User: The target is coenzyme PQQ synthesis protein D (PqqD) from Thermoactinomycetaceae.

Target sequence: MQFSIPEHIQLTEIEGRWVLLDCRANRFFAINKTGAEFLEQVNLCGEIELAIHHISRAYEIPFERAKNDMEQFIRNLSEKELIFGL

Starting nanobody, numbered sequentially: EVQLVESGGGLVQPGGSLRLSCVGSGRTLSSYIVGWYRQAPGQEPEFLARISLFDTTAYADSVKGRFTISRDLAKSTVYLQMDYLKPEDTAVYYCNAKLLFRSSEAWGQGTQVTVSS

Structure prediction before any mutation:
Amino acid sequence: MQFSIPEHIQLTEIEGRWVLLDCRANRFFAINKTGAEFLEQVNLCGEIELAIHHISRAYEIPFERAKNDMEQFIRNLSEKELIFGL
Amino acid sequence: EVQLVESGGGLVQPGGSLRLSCVGSGRTLSSYIVGWYRQAPGQEPEFLARISLFDTTAYADSVKGRFTISRDLAKSTVYLQMDYLKPEDTAVYYCNAKLLFRSSEAWGQGTQVTVSS
């Protein structure tokens, strides 16, 4: 399962915090470091399960917990129209 | 827009080392994926190394174990340490930067590396 982030949405670090910046609406949505790193891994490797494995190893979280957290994170971003899936 | 300038190229003997620098200006590099590529005359550009926003690195097989990418965000600089250089490493070396979810890339003008006796 894949998703994409529109070109008007940008991941950036502002004052030590990670945000998704909506460049068309001039809004930002704060996300935690784990979510930001997950989005990067999906972009780099192209597969959500591999990105979840990366998060599980990097943050020492059991895979099933990382999977549940990242899937909820994806749903939250989709509800805010920050990503387009499928 | 980020602007990139490479430096540190030059002439070096086989087996030698060089460190290339890619300095970013206009924007900080903290939000960019930065990569190094090279192109020899008459050849297609070749990916060498990439460093992510969270310091995850990737290398082409041709340079693994010899090249190391790193960065110093306080200096807005990404480095390519090149060890055990061979004549086939002779090329123009370019850095590029892209925002994670954008297709467009910023490129430097390149720095020449020549490995010769």

Reply: All structures and binding effects discussed here are predicted by computation, and none is measured.

User: How does the nanobody fare with S30P/S52R/L99F/L100T?

Reply: It ranks far lower than the starting design, which remains the parent, and has no reliable pose. In the parent, Ser52 hydrogen-bonds to the target's Glu40, while Leu100 rests against the target's Leu11, Glu40 and Asn43. Crowding by arginine or lost hydrophobic contact from threonine could matter, but the four mutations cannot be separated.

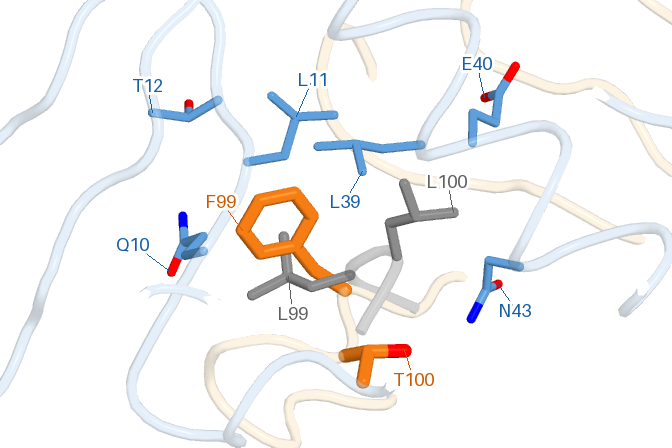
L100T and L99F overlaid on the parent's pose near target Gln10, Leu11, Glu40 and Asn43, with old side chains gray, new ones orange and target residues blue. The close-ups each come from a single predicted structure, whose polar contacts are dashed; the discussion ignores those that don't recur across predictions.

User: What about S30R/E105S?

Reply: This variant ranks higher and becomes the parent. In CDR1, Ser30 only grazes the target's Glu13 and Trp18, whereas arginine lies against both and forms a salt bridge with Glu13. Binder Phe101 and Arg102 also gain contacts. Position 105 has no stable contact either way, so Arg30 is the likelier cause, though it is not tested alone.

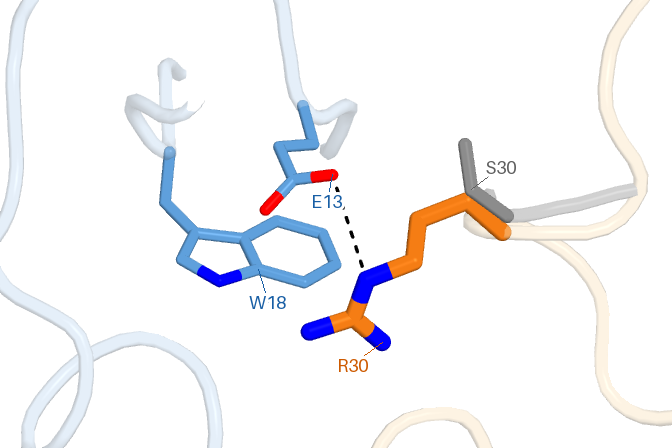
S30R beside target Glu13 and Trp18.

User: And S52G, in CDR2?

Reply: It ranks higher and is carried forward. Glycine gives up serine's hydrogen bond to the target's Glu40 and hardly meets that residue, so the contacts do not explain the gain. Extra room or backbone freedom may help the loop settle.

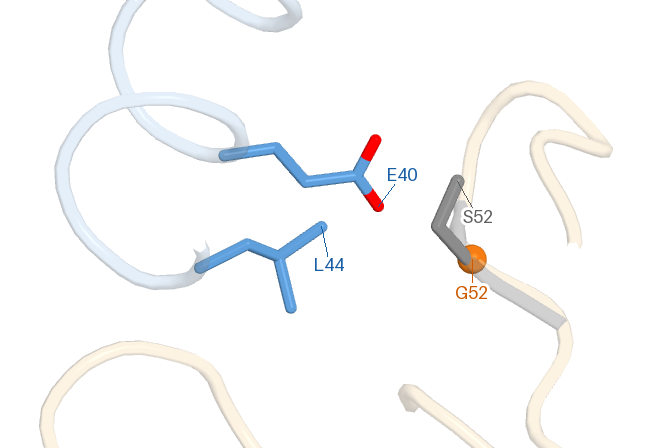
S52G near target Glu40 and Leu44.

User: What does S103R do?

Reply: The ranking is essentially unchanged, and the parent stays. Neither serine nor arginine makes lasting contact with the target from this CDR3 position, so the added charge apparently finds no partner.

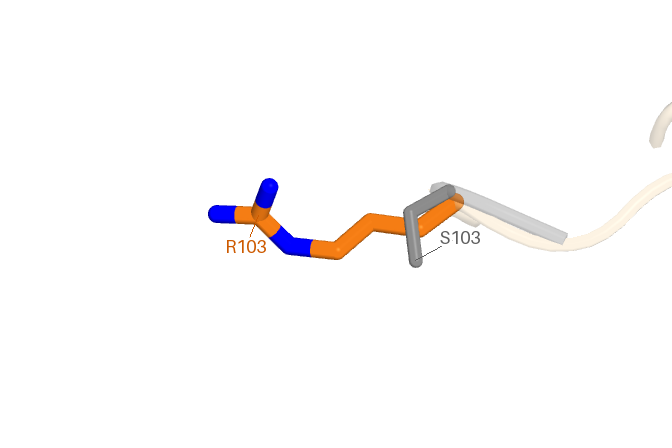
S103R, with no target residue close enough to draw.

User: How about T28S/S31T/D55G/L100V?

Reply: The combination ranks higher and becomes the new parent. Thr31 gives up serine's hydrogen bonds to the target's Thr12 and Glu13 backbone, and sits against both residues and Trp18. Val100 keeps leucine's contacts with target Glu40 and Asn43 and adds Leu11, while binder Phe101 gains a backbone hydrogen bond to Asn43. Positions 28 and 55 stay out of steady contact. Compact, branched side chains may fit more snugly, but no single mutation can take the credit.

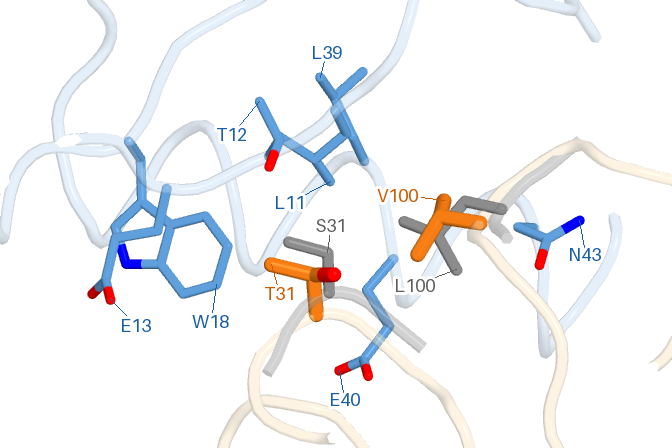
S31T and L100V among target Leu11, Thr12, Glu13, Trp18, Glu40 and Asn43.

User: What happens with R50E?

Reply: The variant ranks lower and is dropped. Arg50 in CDR2 leans on the target's Leu44, which the shorter glutamate scarcely reaches. Losing that contact probably matters, and a negative charge may also suit this acidic surface poorly.

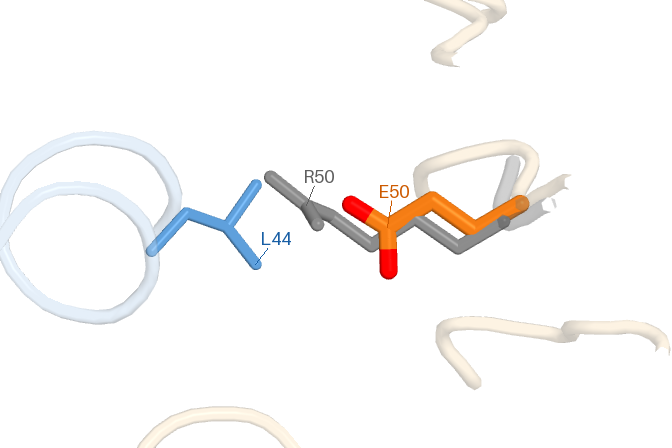
R50E next to target Leu44.

User: And R30K/R50N?

Reply: This pair ranks far lower than the parent. Lys30 preserves the salt bridge to the target's Glu13, but Asn50 loses contact with target Leu44. Together with R50E, that suggests position 50 needs reach, although lysine may contribute to the drop.

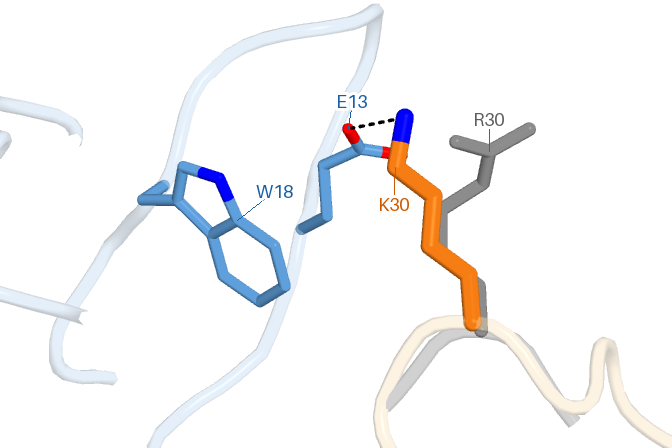
R30K beside target Glu13 and Trp18.

User: What comes of R27K/L53F/V100I/F101M?

Reply: It ranks far lower, and no dependable pose emerges. The parent's Phe101 nestles among the target's Phe3, Ser4, Ile5, Leu39, Val42 and Asn43, a largely hydrophobic site that flexible methionine may fill less well. The larger residues at binder positions 53 and 100 could also crowd target Glu40, so the cause is unresolved.

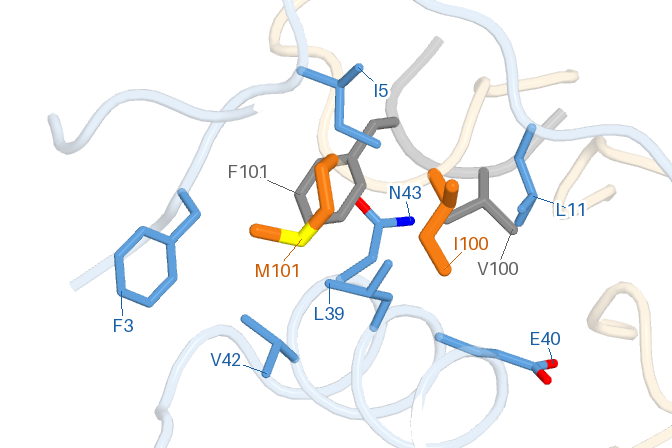
F101M and V100I near target Phe3, Ile5, Leu11, Leu39, Val42 and Asn43.

User: How does R102L compare?

Reply: On its own, it ranks far lower. Arg102 in CDR3 forms a salt bridge with the target's Glu7 and hydrogen-bonds to the backbone of Glu7 and Ile9. Leucine still touches Glu7 but makes none of those bonds. Despite a few new contacts elsewhere, binder Phe101 loses target Phe3, Ser4 and Val42, suggesting that arginine helps seat its neighbor.

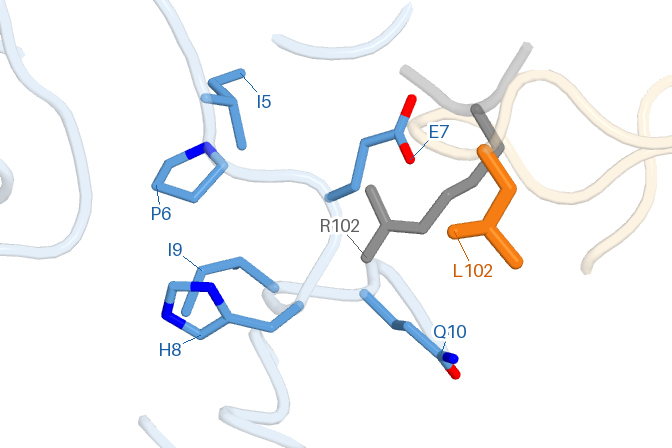
R102L alongside target Glu7 and Ile9.

User: What about T31D/G52F/F54W/R102K?

Reply: This variant ranks far lower and lacks a trustworthy pose. The parent's Phe54 lies against the target's Trp18 and helix residues Lys33, Ala36, Glu37 and Glu40. More bulk at binder positions 52 and 54 may not fit, Asp31 could repel target Glu13, and lysine may not reproduce Arg102's hydrogen bonds.

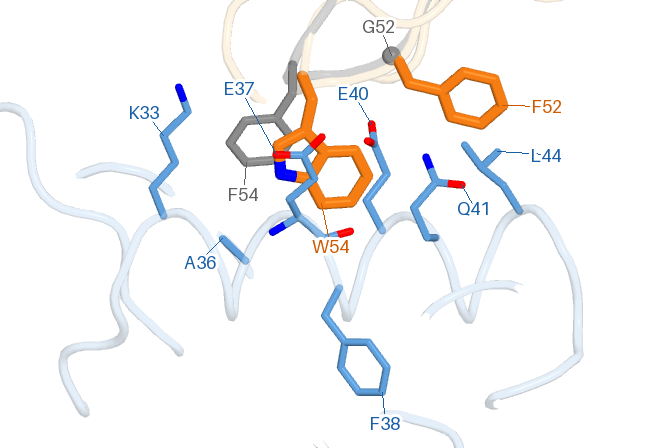
F54W and G52F overlaid on the parent's pose near target Lys33, Ala36, Glu37 and Glu40.

User: And I33G/T56V/L99P/F101R?

Reply: These mutations together rank far lower, with the placement left uncertain. Glycine removes the side chain touching the target's Leu44, and arginine brings charge to the position that occupies the hydrophobic site. Either could hurt, as could proline constraining CDR3 or valine replacing the threonine beside target His54.

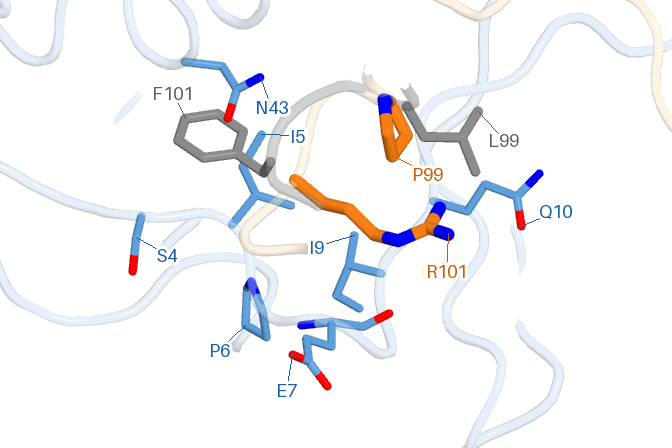
F101R and L99P near target Ser4, Ile5, Gln10 and Asn43.

User: Where does R27G/F54Y/T56S/L99N land?

Reply: It ranks far lower, without a credible pose. The parent's Arg27 and Leu99 only brush the target's Gln10, while Thr56 touches target His54. Tyrosine adds a hydroxyl to the closely surrounded ring at binder position 54, a plausible but unproven cause.

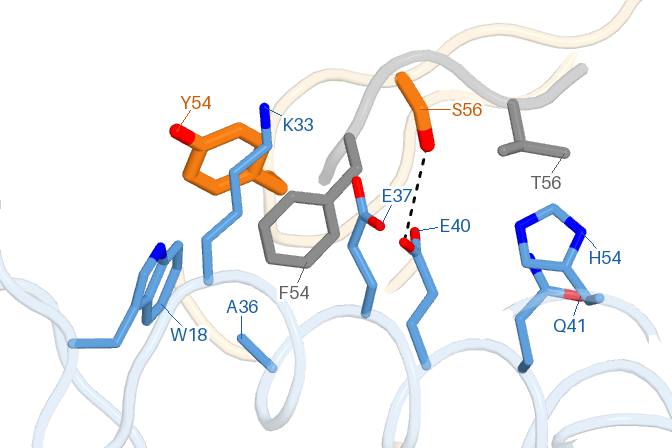
F54Y and T56S near target Trp18, Lys33, Ala36, Glu37 and His54.

User: What does V100F do?

Reply: This single mutation ranks far lower and leaves no convincing pose. Val100 fits between the target's Leu11, Glu40 and Asn43. Both valine and leucine are accommodated there, so an aromatic ring is probably too large.

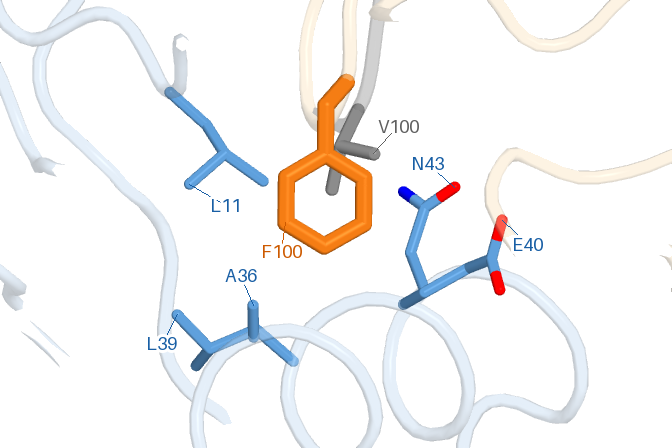
V100F among target Leu11, Glu40 and Asn43.

User: And I33H, in CDR1?

Reply: It ranks far lower. Histidine retains isoleucine's contact with the target's Leu44 and adds contact and a hydrogen bond with Glu40, so the contacts alone do not account for the drop. Burying a polar ring may cost more than the new bond returns.

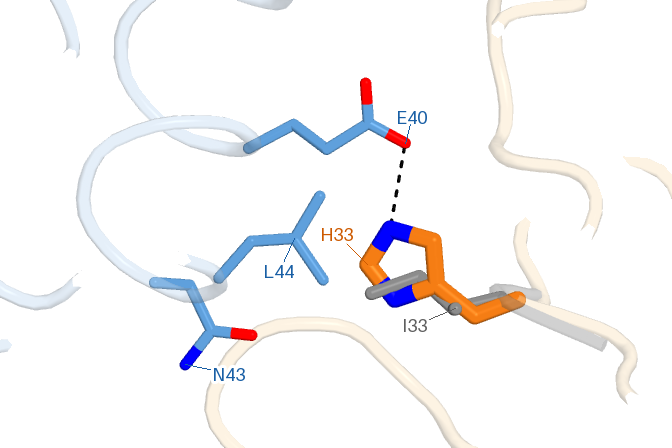
I33H near target Glu40, Asn43 and Leu44.

User: How does L53K/K98N fare?

Reply: The pair ranks far lower, and its pose is unresolved. The parent's Leu53 lies against the target's Trp18 and Glu40, and its backbone hydrogen-bonds to Glu40. Lysine may sit poorly in this partly hydrophobic spot. Binder Lys98 only skims target Asn43, but its replacement could alter CDR3's shape.

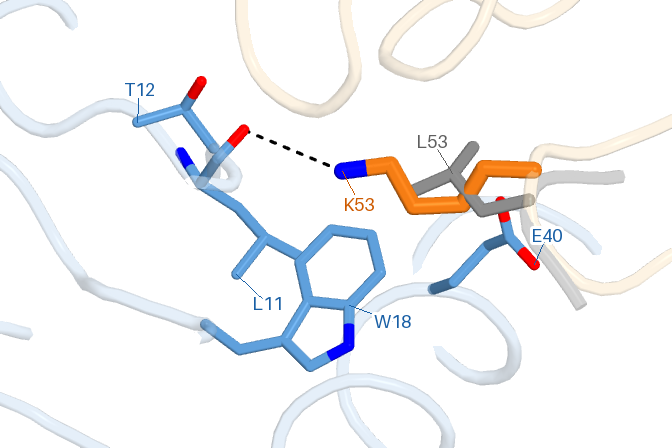
L53K near target Leu11, Trp18 and Glu40.

User: What about R27S/G52P/L99V/R102G?

Reply: It ranks lower, so the parent stays. Gly102 makes a backbone hydrogen bond with the target's Ile9 but loses the Glu7 salt bridge. As with R102L, binder Phe101 loses target Phe3, Ser4 and Val42. Ser27 has no stable contact, and Pro52 makes only faint ones. Val99 settles against target Gln10, and binder Phe54 and Val100 gain backbone hydrogen bonds, which may soften the loss.

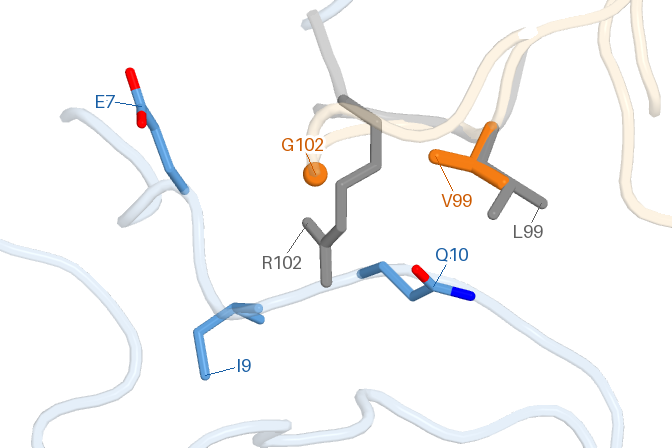
R102G and L99V near target Glu7, Ile9 and Gln10, with the parent overlaid on the variant's pose.

User: And G52Q/F54Y/K98E/F101P?

Reply: This variant ranks far lower, with no well-defined pose. Proline removes the binder's Phe101 ring and a backbone hydrogen-bond donor beside the target's Asn43. That looks costly, but added bulk at binder positions 52 and 54 or the charge reversal at 98 could contribute.

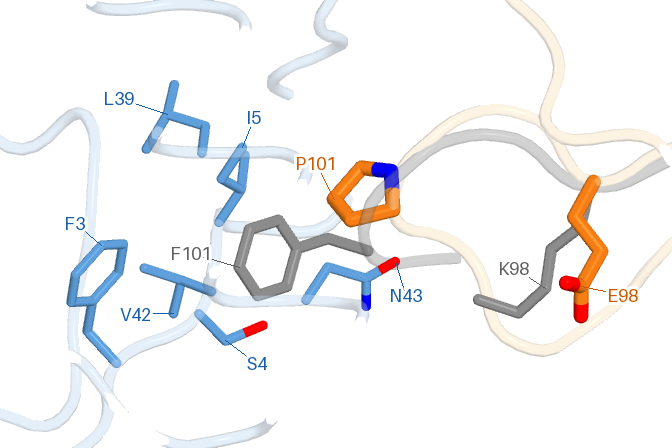
F101P and K98E overlaid on the parent's pose near target Phe3, Ile5, Leu39, Val42 and Asn43.

User: Which design is best overall?

Reply: The one carrying T28S/S30R/S31T/S52G/D55G/L100V/E105S ranks far higher than the start and has a confidently predicted interface.

Its sequence: EVQLVESGGGLVQPGGSLRLSCVGSGRSLRTYIVGWYRQAPGQEPEFLARIGLFGTTAYADSVKGRFTISRDLAKSTVYLQMDYLKPEDTAVYYCNAKLVFRSSSAWGQGTQVTVSS

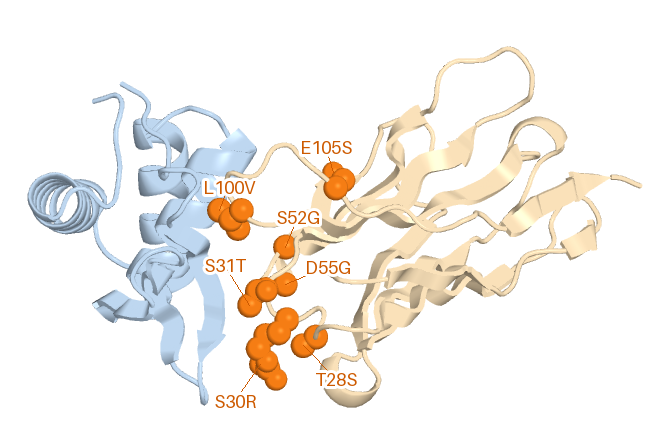
The final complex, with the target pale blue, the binder pale orange and side chains that differ from the start shown as orange spheres.

User: What does this target want from a binder?

Reply: The predictions favor hydrophobic contacts flanked by arginines. Binder Phe101 fills the site around target Phe3, Ile5, Leu39 and Val42, while binder Leu53 and Phe54 cover target Trp18 and the helix bearing Glu40. These three binder residues are only changed in combinations, so their importance is inferred. Binder Arg30 and Arg102 pair with target Glu13 and Glu7, respectively, with Arg102 also holding the target's backbone.

Elsewhere on the binder, the predictions favor compact side chains at Thr31 and Val100, glycine at 52, and nonpolar Ile33 and long Arg50 against target Leu44. They argue against an aromatic ring at 100, histidine at 33, an acidic or short side chain at 50, and giving up Arg102.